# A minibinder against an aromatic patch of bacterial NADH dehydrogenase

A phenylalanine projects from a helix of the target, a bacterial NADH dehydrogenase sequence that may represent a single domain. Aromatic and aliphatic side chains surround it, and a charged loop borders the patch. The binder is a helical protein of 73 residues. Every structure and every effect on binding described here is predicted by computation, not measured.

Target sequence: MEVEVEFIDEMINGYNRDKRAIVSMLQDIQDKYYYLPEDTLAYLSSAMEVPISLLYGFATFYRTFSLQPRGKHPISVCMGTACHVRGAGRIIEKIEREIDIKLGETSDDLLYSLDEVHCLGCCGLAPVVTVGDDLYGKITVTKIPGILKKYKTSKEEPVSQID

Starting binder: NPREEREREVSIFIEIMEGTADNAFRNGSLEMLRAILRFFRRYMRENPVKKDERRGRRAVRRFKRMIRELENQ

Folding the sequences together gives this model.
Amino acid sequence: MEVEVEFIDEMINGYNRDKRAIVSMLQDIQDKYYYLPEDTLAYLSSAMEVPISLLYGFATFYRTFSLQPRGKHPISVCMGTACHVRGAGRIIEKIEREIDIKLGETSDDLLYSLDEVHCLGCCGLAPVVTVGDDLYGKITVTKIPGILKKYKTSKEEPVSQID
Amino acid sequence: NPREEREREVSIFIEIMEGTADNAFRNGSLEMLRAILRFFRRYMRENPVKKDERRGRRAVRRFKRMIRELENQ
């Protein structure tokens, strides 16, 4: 990912270049990109004269920050006891094949992320998958392609399948 | 000079954490202040710099006072 220098410089100026606001700057970066890009942190470190080791320290300490790219549509699969018994593992495997990622990863087009959760409190709906704010209960392997298809048409990506 | 570089890093850390604590206190965020105190103590223990020991202790007392004030509201 290339550094959007104009955005970062405007952000820094908005905080009057104050080192005391560095955590707030990290929050603004997280809010814009949904993670903290390595090249952007390097630029911020140089521009603010704050050691990169401190920026990584803040990034790893606060749970609201992530150093890994996240997808526009995060997929969570419940791996609680009820969902596990009803085949959540096979649901995960199907999703991995459909979007060509592994559990814990983000797709190359940054459209999806795949994670597991241990309990969603929806045992009567097992197996459960969420995509963003959308919840899908009693999901089957055969329904996965149709569900994922709903999210492929992003208004920001006119030709997303050409790589 | 590695010693001077370490001293600058610790000084910058203290400055940033005090500013972050001021913001958390102003926003009434007790959980954030508690996290700041825990992180600050760990960092200072792992990165001792003699000239900042008094400043570090002062910052800890200030964070604890902020926490007590929010707990008493």

That phenylalanine is F58. Helix 1 of the starting binder meets it with F13, I16 and M17, and also passes the target's charged loop, D18 to A21. Helix 2 faces the target's F58, F61 and Y62. Each candidate is made from the best design so far, called the parent, and compared with it.

## The aromatic patch and its borders

The first candidate carries E15D/F39V, written from here on as E15->D/F39->V. Binder E15 rests against the target's R20, close to the like charge of D18, while F39 lies on the target rings F58 and F61. The candidate scores below the parent and is dropped. D15 only grazes R20, V39 touches F61 and Y62 but misses F58, and binder I16 loses contact with target V50. Both side chains are shorter, so poorer packing at either could be responsible.

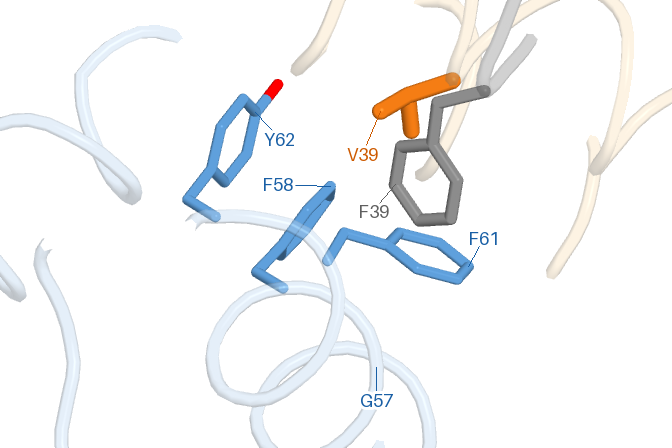
F39->V beside target G57, F58, F61 and Y62, with the old side chain in gray, the new one in orange and target residues in blue. In every panel, a dashed line is a polar contact in that particular model; the discussion ignores those that don't recur across predictions.

N23->T changes a helix 1 asparagine that has no lasting contact with the target. Predicted binding is about the same, and the parent stays. Threonine finds no steady partner either, which probably explains the indifference.

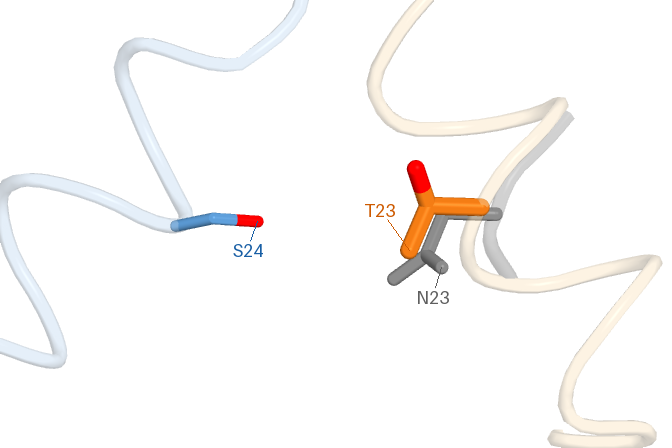
N23->T near target S24.

In G19->W/F39->S, a glycine that brushes target R20 becomes a large aromatic residue, and the ring lying on F58 and F61 becomes a small polar one. The modelled interface improves, making this the new parent. W19 lies against the target's R20 and A21, while S39 touches F61 and forms a hydrogen bond with Y62. Binder A35 also meets Y62, although E15 draws away from D18 and R20, and D22 loses its salt bridge to R20. Either the tryptophan's broad face or the serine's hydrogen bond could supply the gain.

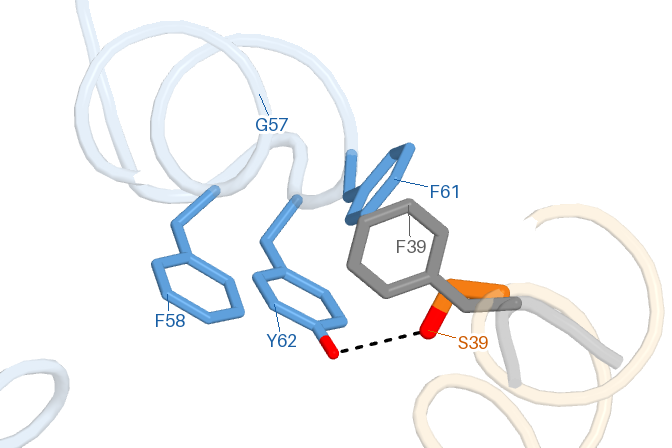
F39->S with target G57, F58, F61 and Y62.

M32->I/A35->M alters two helix 2 residues that both sit against target Y62. This candidate is predicted to bind far worse, and neither mutation is kept. M35 still touches Y62, but I32 has no steady contact and the hydrogen bond from S39 disappears, even as E15 returns to target R20. Branched isoleucine may lack methionine's reach, or the added bulk at position 35 may disturb the fit around the tyrosine.

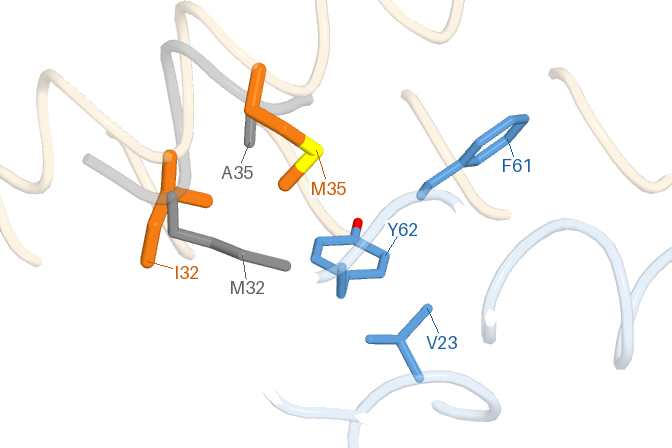
M32->I/A35->M with target V23, F61 and Y62.

Next comes R3->Q/S39->Y. Binder R3 has no steady target partner, whereas S39 touches F61 and bonds to Y62. The candidate scores above the parent and replaces it. Q3 remains out of contact, but Y39 covers the target's G57, F58 and F61 and forms a hydrogen bond to the G57 backbone. A glycine in a helix leaves room for a ring to approach, so the tyrosine is the likelier contributor, though it is not tested alone.

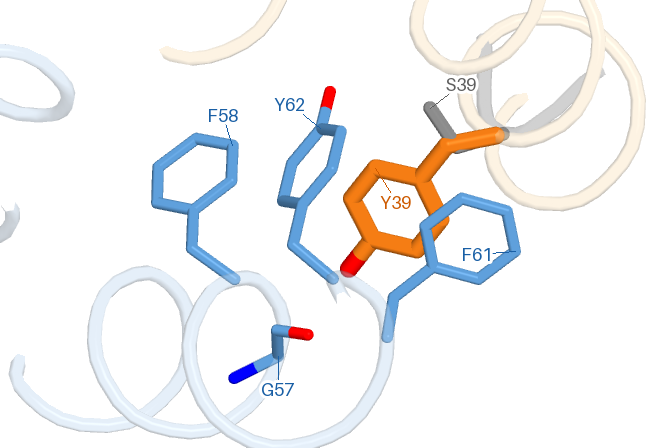
S39->Y with target G57, F58, F61 and Y62.

A59->T falls in binder helix 3, where the alanine makes no regular contact with the target. The modelled interface is essentially unchanged, and A59 is retained. The threonine also lies away from the target, presumably too far to matter.

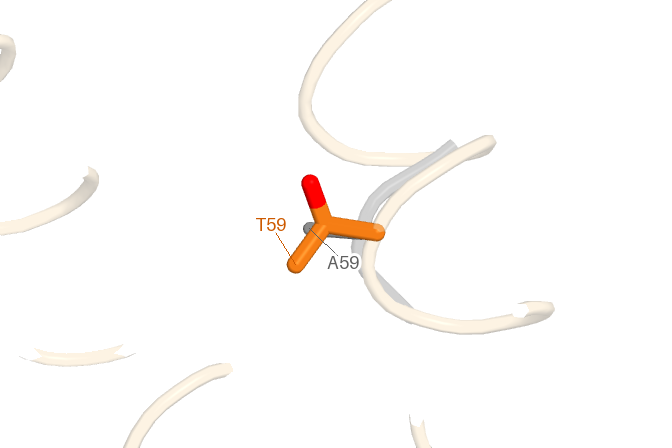
A59->T, with no target residue close enough to be drawn.

## Charged side chains around the hydrophobic center

E9->K/Y39->W involves both contacting helices. Binder E9 leans on target P51 and hydrogen-bonds to S53, and Y39 covers G57, F58 and F61 while bonding to the G57 backbone. The modelled interface deteriorates sharply, so the parent stands. K9 keeps both partners and adds L54, and binder R8 gains a hydrogen bond to the backbone of target E49. W39 preserves the packing but lacks the bond to G57. These contacts do not readily explain so large a loss, which may involve the reversed charge, the missing bond or both.

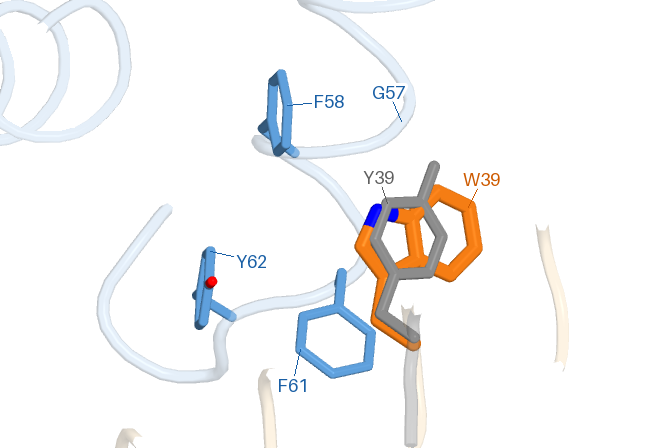
Y39->W with target G57, F58, F61 and Y62.

E15->H replaces a glutamate that now only skims the target's K19 and R20. It scores far below the parent and is discarded. Histidine actually makes fuller contact with R20, so lost packing is an unlikely cause. More plausibly, a negative charge is useful beside these basic residues, since electrostatic attraction does not require close contact.

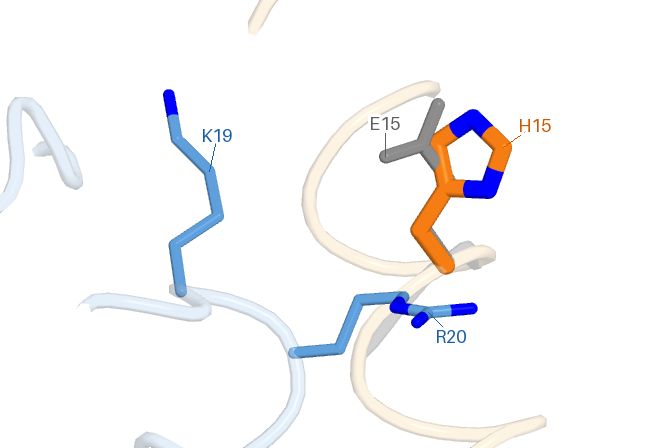
E15->H beside target K19 and R20.

With R38->L, a helix 2 arginine at the fringe of target F61 becomes hydrophobic. The candidate is predicted to bind about as well as the parent, which is kept. L38 settles against F61, as does binder R42. Extra contact at this edge of the ring seems to add little.

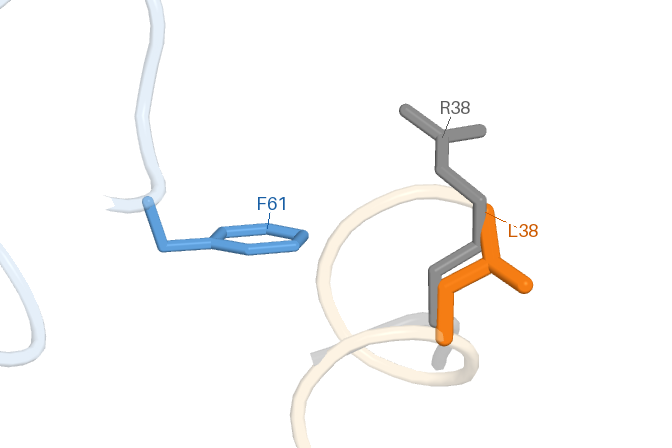
R38->L beside target F61.

## The flanks at target Y62 and R20

M32->F/A35->F puts rings in place of the methionine and alanine that adjoin target Y62. The result is predicted to bind worse and is set aside. Both phenylalanines touch Y62, so the contacts alone give no explanation. Two rigid rings may fit less comfortably here than a flexible chain and a methyl group.

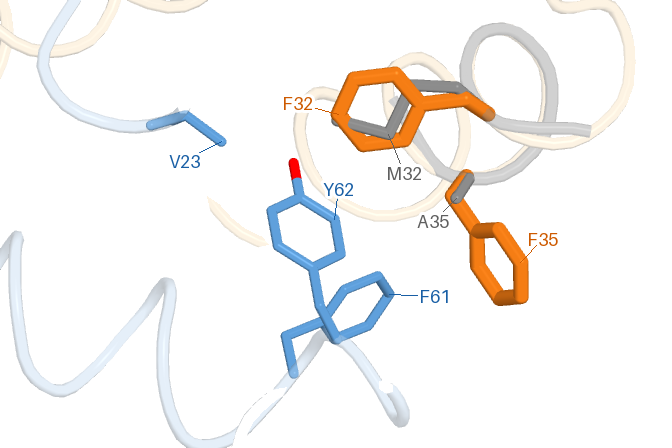
M32->F/A35->F with target V23, F61 and Y62.

M17->V/W19->E changes a methionine that meets target F58 and the tryptophan lying along R20 and A21. The candidate falls far below the parent in score, and both mutations are left behind. V17 still reaches F58, and E19 touches R20 but not A21. Valine may cover the ring less fully, or glutamate may be unwelcome near the target's acidic D18; the pair does not separate these effects.

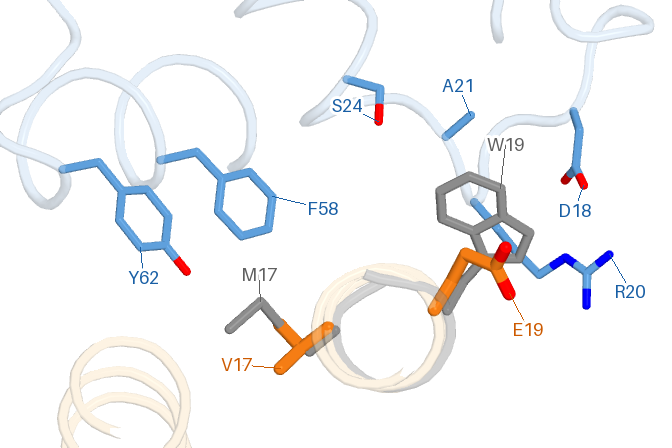
M17->V/W19->E with target D18, R20, A21, S24, F58 and Y62.

I36->T acts on a helix 2 isoleucine that has only glancing contact with target Y62. The modelled interface improves, and T36 passes into the new parent. Its hydroxyl forms a hydrogen bond with Y62. Binder E15 and I16 now rest on target R20, while Y39 gives up its bond to the G57 backbone. Threonine keeps isoleucine's branched shape while offering the tyrosine a polar partner, a likely source of the gain.

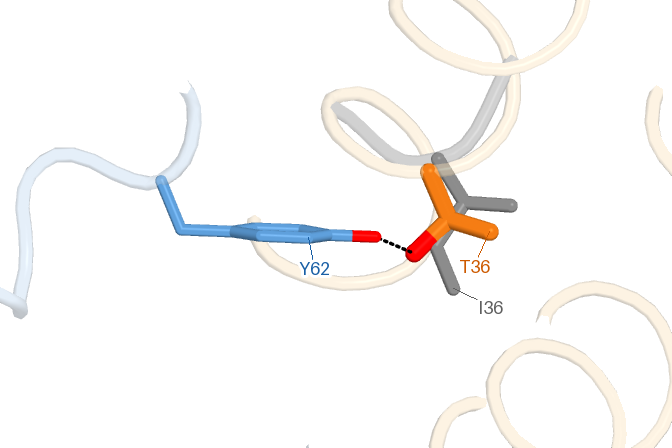
I36->T beside target Y62.

## The target helices bearing L54 and S24

In R38->A/Y43->W, the binder's arginine lightly touches target F61 and its tyrosine lies on L54. The candidate scores about level with the parent and is not adopted. A38 remains marginal to F61, W43 takes over the L54 contact, and binder E9 slips off target P51. Apparently the long arginine is dispensable, and L54 accepts a larger ring.

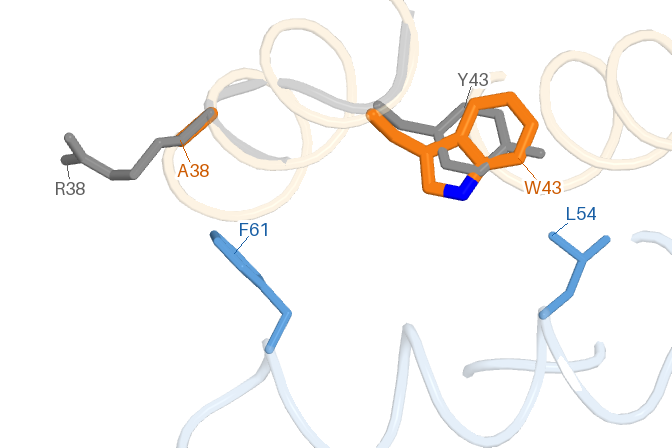
R38->A/Y43->W with target L54 and F61.

W19->G/N23->V removes the ring from the target's R20 and A21 and replaces an asparagine that grazes S24. Predicted binding hardly changes, so the parent keeps W19 and N23. G19 and V23 make only faint contact with R20 and S24, respectively. Binder I12 gains target V50 and P51, I16 leaves R20, and E15 comes near D18. The new packing may offset the loss of tryptophan, or W19 may matter less than its size suggests. Either reading cautions against crediting it with the earlier gain from G19->W/F39->S.

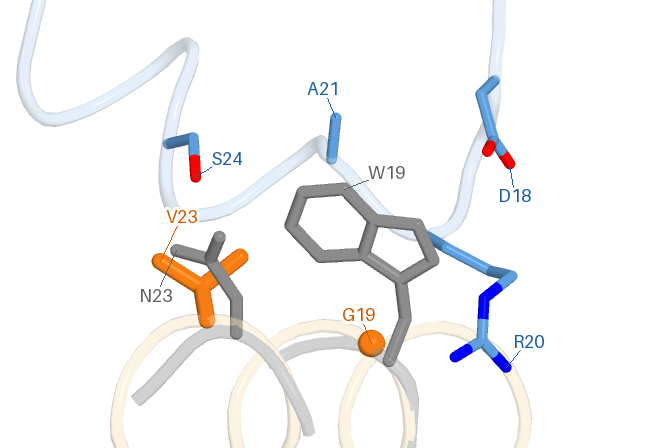
W19->G/N23->V with target D18, R20, A21 and S24.

T36->D/Y43->F exchanges the threonine bonded to target Y62 and the tyrosine resting on L54. The modelled interface is about as good as before, and the parent remains. D36 also hydrogen-bonds to Y62, and F43 stays on L54. Elsewhere, binder Y39 regains its bond to G57, I12 meets P51, and I16 parts from R20. Each replacement seems to preserve the useful feature, a polar group at 36 and a ring at 43.

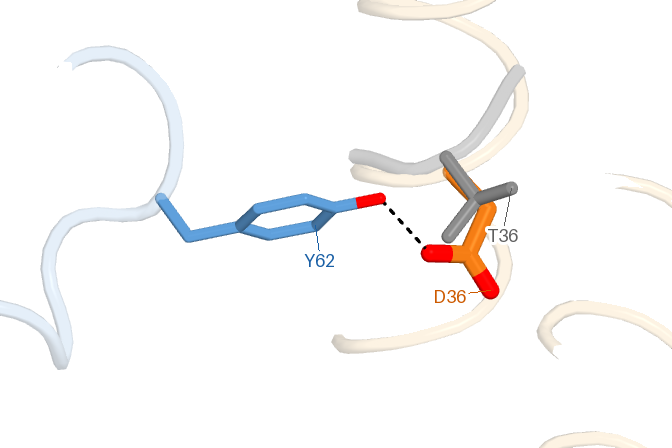
T36->D beside target Y62.

Y39->W now appears alone, in a parent whose tyrosine covers target G57, F58 and F61 without the backbone hydrogen bond. The two designs score about the same, and Y39 stays. W39 covers the same residues, though binder I16 loses touch with target R20. This tolerance casts suspicion on E9->K in the earlier pair, but does not settle the matter, because that parent had a bond to G57 to lose.

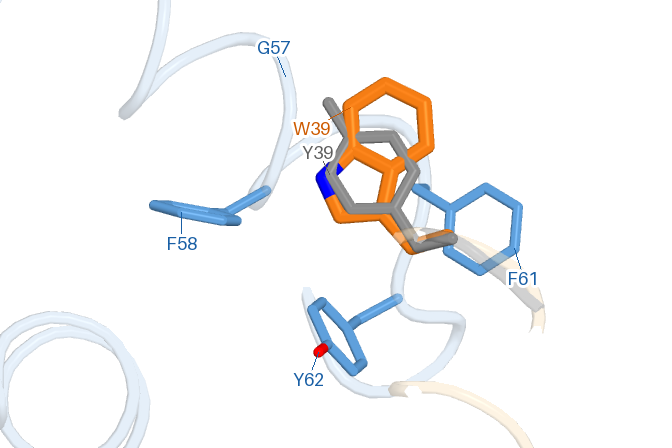
Y39->W with target G57, F58, F61 and Y62.

N23->D places a negative charge where the binder's asparagine just reaches target S24. The candidate is predicted to bind neither better nor worse, and is not carried forward. Aspartate stays equally peripheral, which fits the tolerance of threonine and valine at this position.

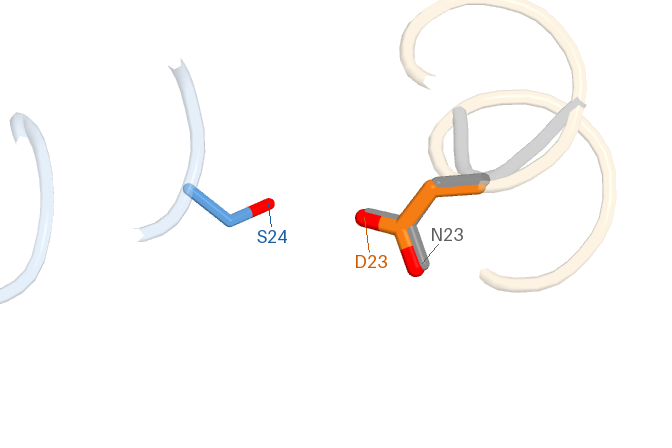
N23->D near target S24.

## The whole interface

The best design is the parent established by I36->T. It differs from the start by R3->Q/G19->W/I36->T/F39->Y, scores far above it, and has a confidently predicted interface.

Final binder: NPQEEREREVSIFIEIMEWTADNAFRNGSLEMLRATLRYFRRYMRENPVKKDERRGRRAVRRFKRMIRELENQ

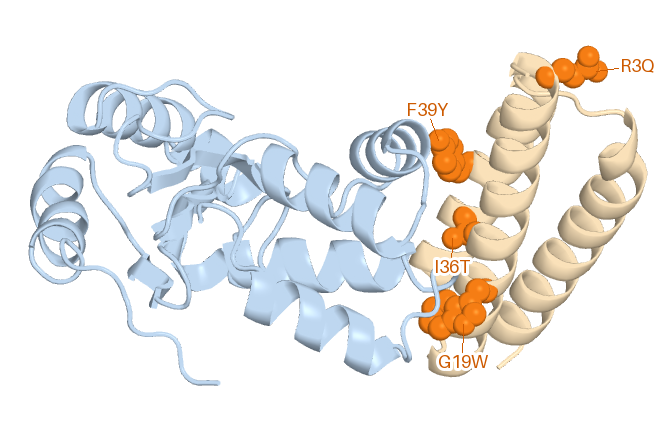
The final complex, with the target in pale blue, the binder in pale orange and side chains that differ from the start as orange spheres.

The predictions favor a hydrophobic center with well-placed polar groups around it. On binder helix 1, I12, F13, I16 and M17 together cover the target's L54, F58, I22 and V50, and T20 meets V23, although none is varied alone. On helix 2, the favored arrangement has tyrosine or tryptophan at 39 over target G57, F58 and F61, and any of the tested aromatic rings at 43 against L54. Target Y62 is best served by a small hydrogen-bonding residue at 36, threonine or apparently aspartate, together with methionine at 32 and alanine at 35.

At the rim, the predictions favor glutamate at binder position 15, near target K19 and R20, and less certainly at 9, beside S53. Tryptophan at 19 fits the loop but appears replaceable, and positions 23, 38 and 59 tolerate the changes tried. The clearest thing to avoid is histidine at 15. Paired mutations also warn against bulk at 35 combined with replacement of M32, valine at 17 with glutamate at 19, aspartate at 15 with valine at 39, and probably lysine at 9.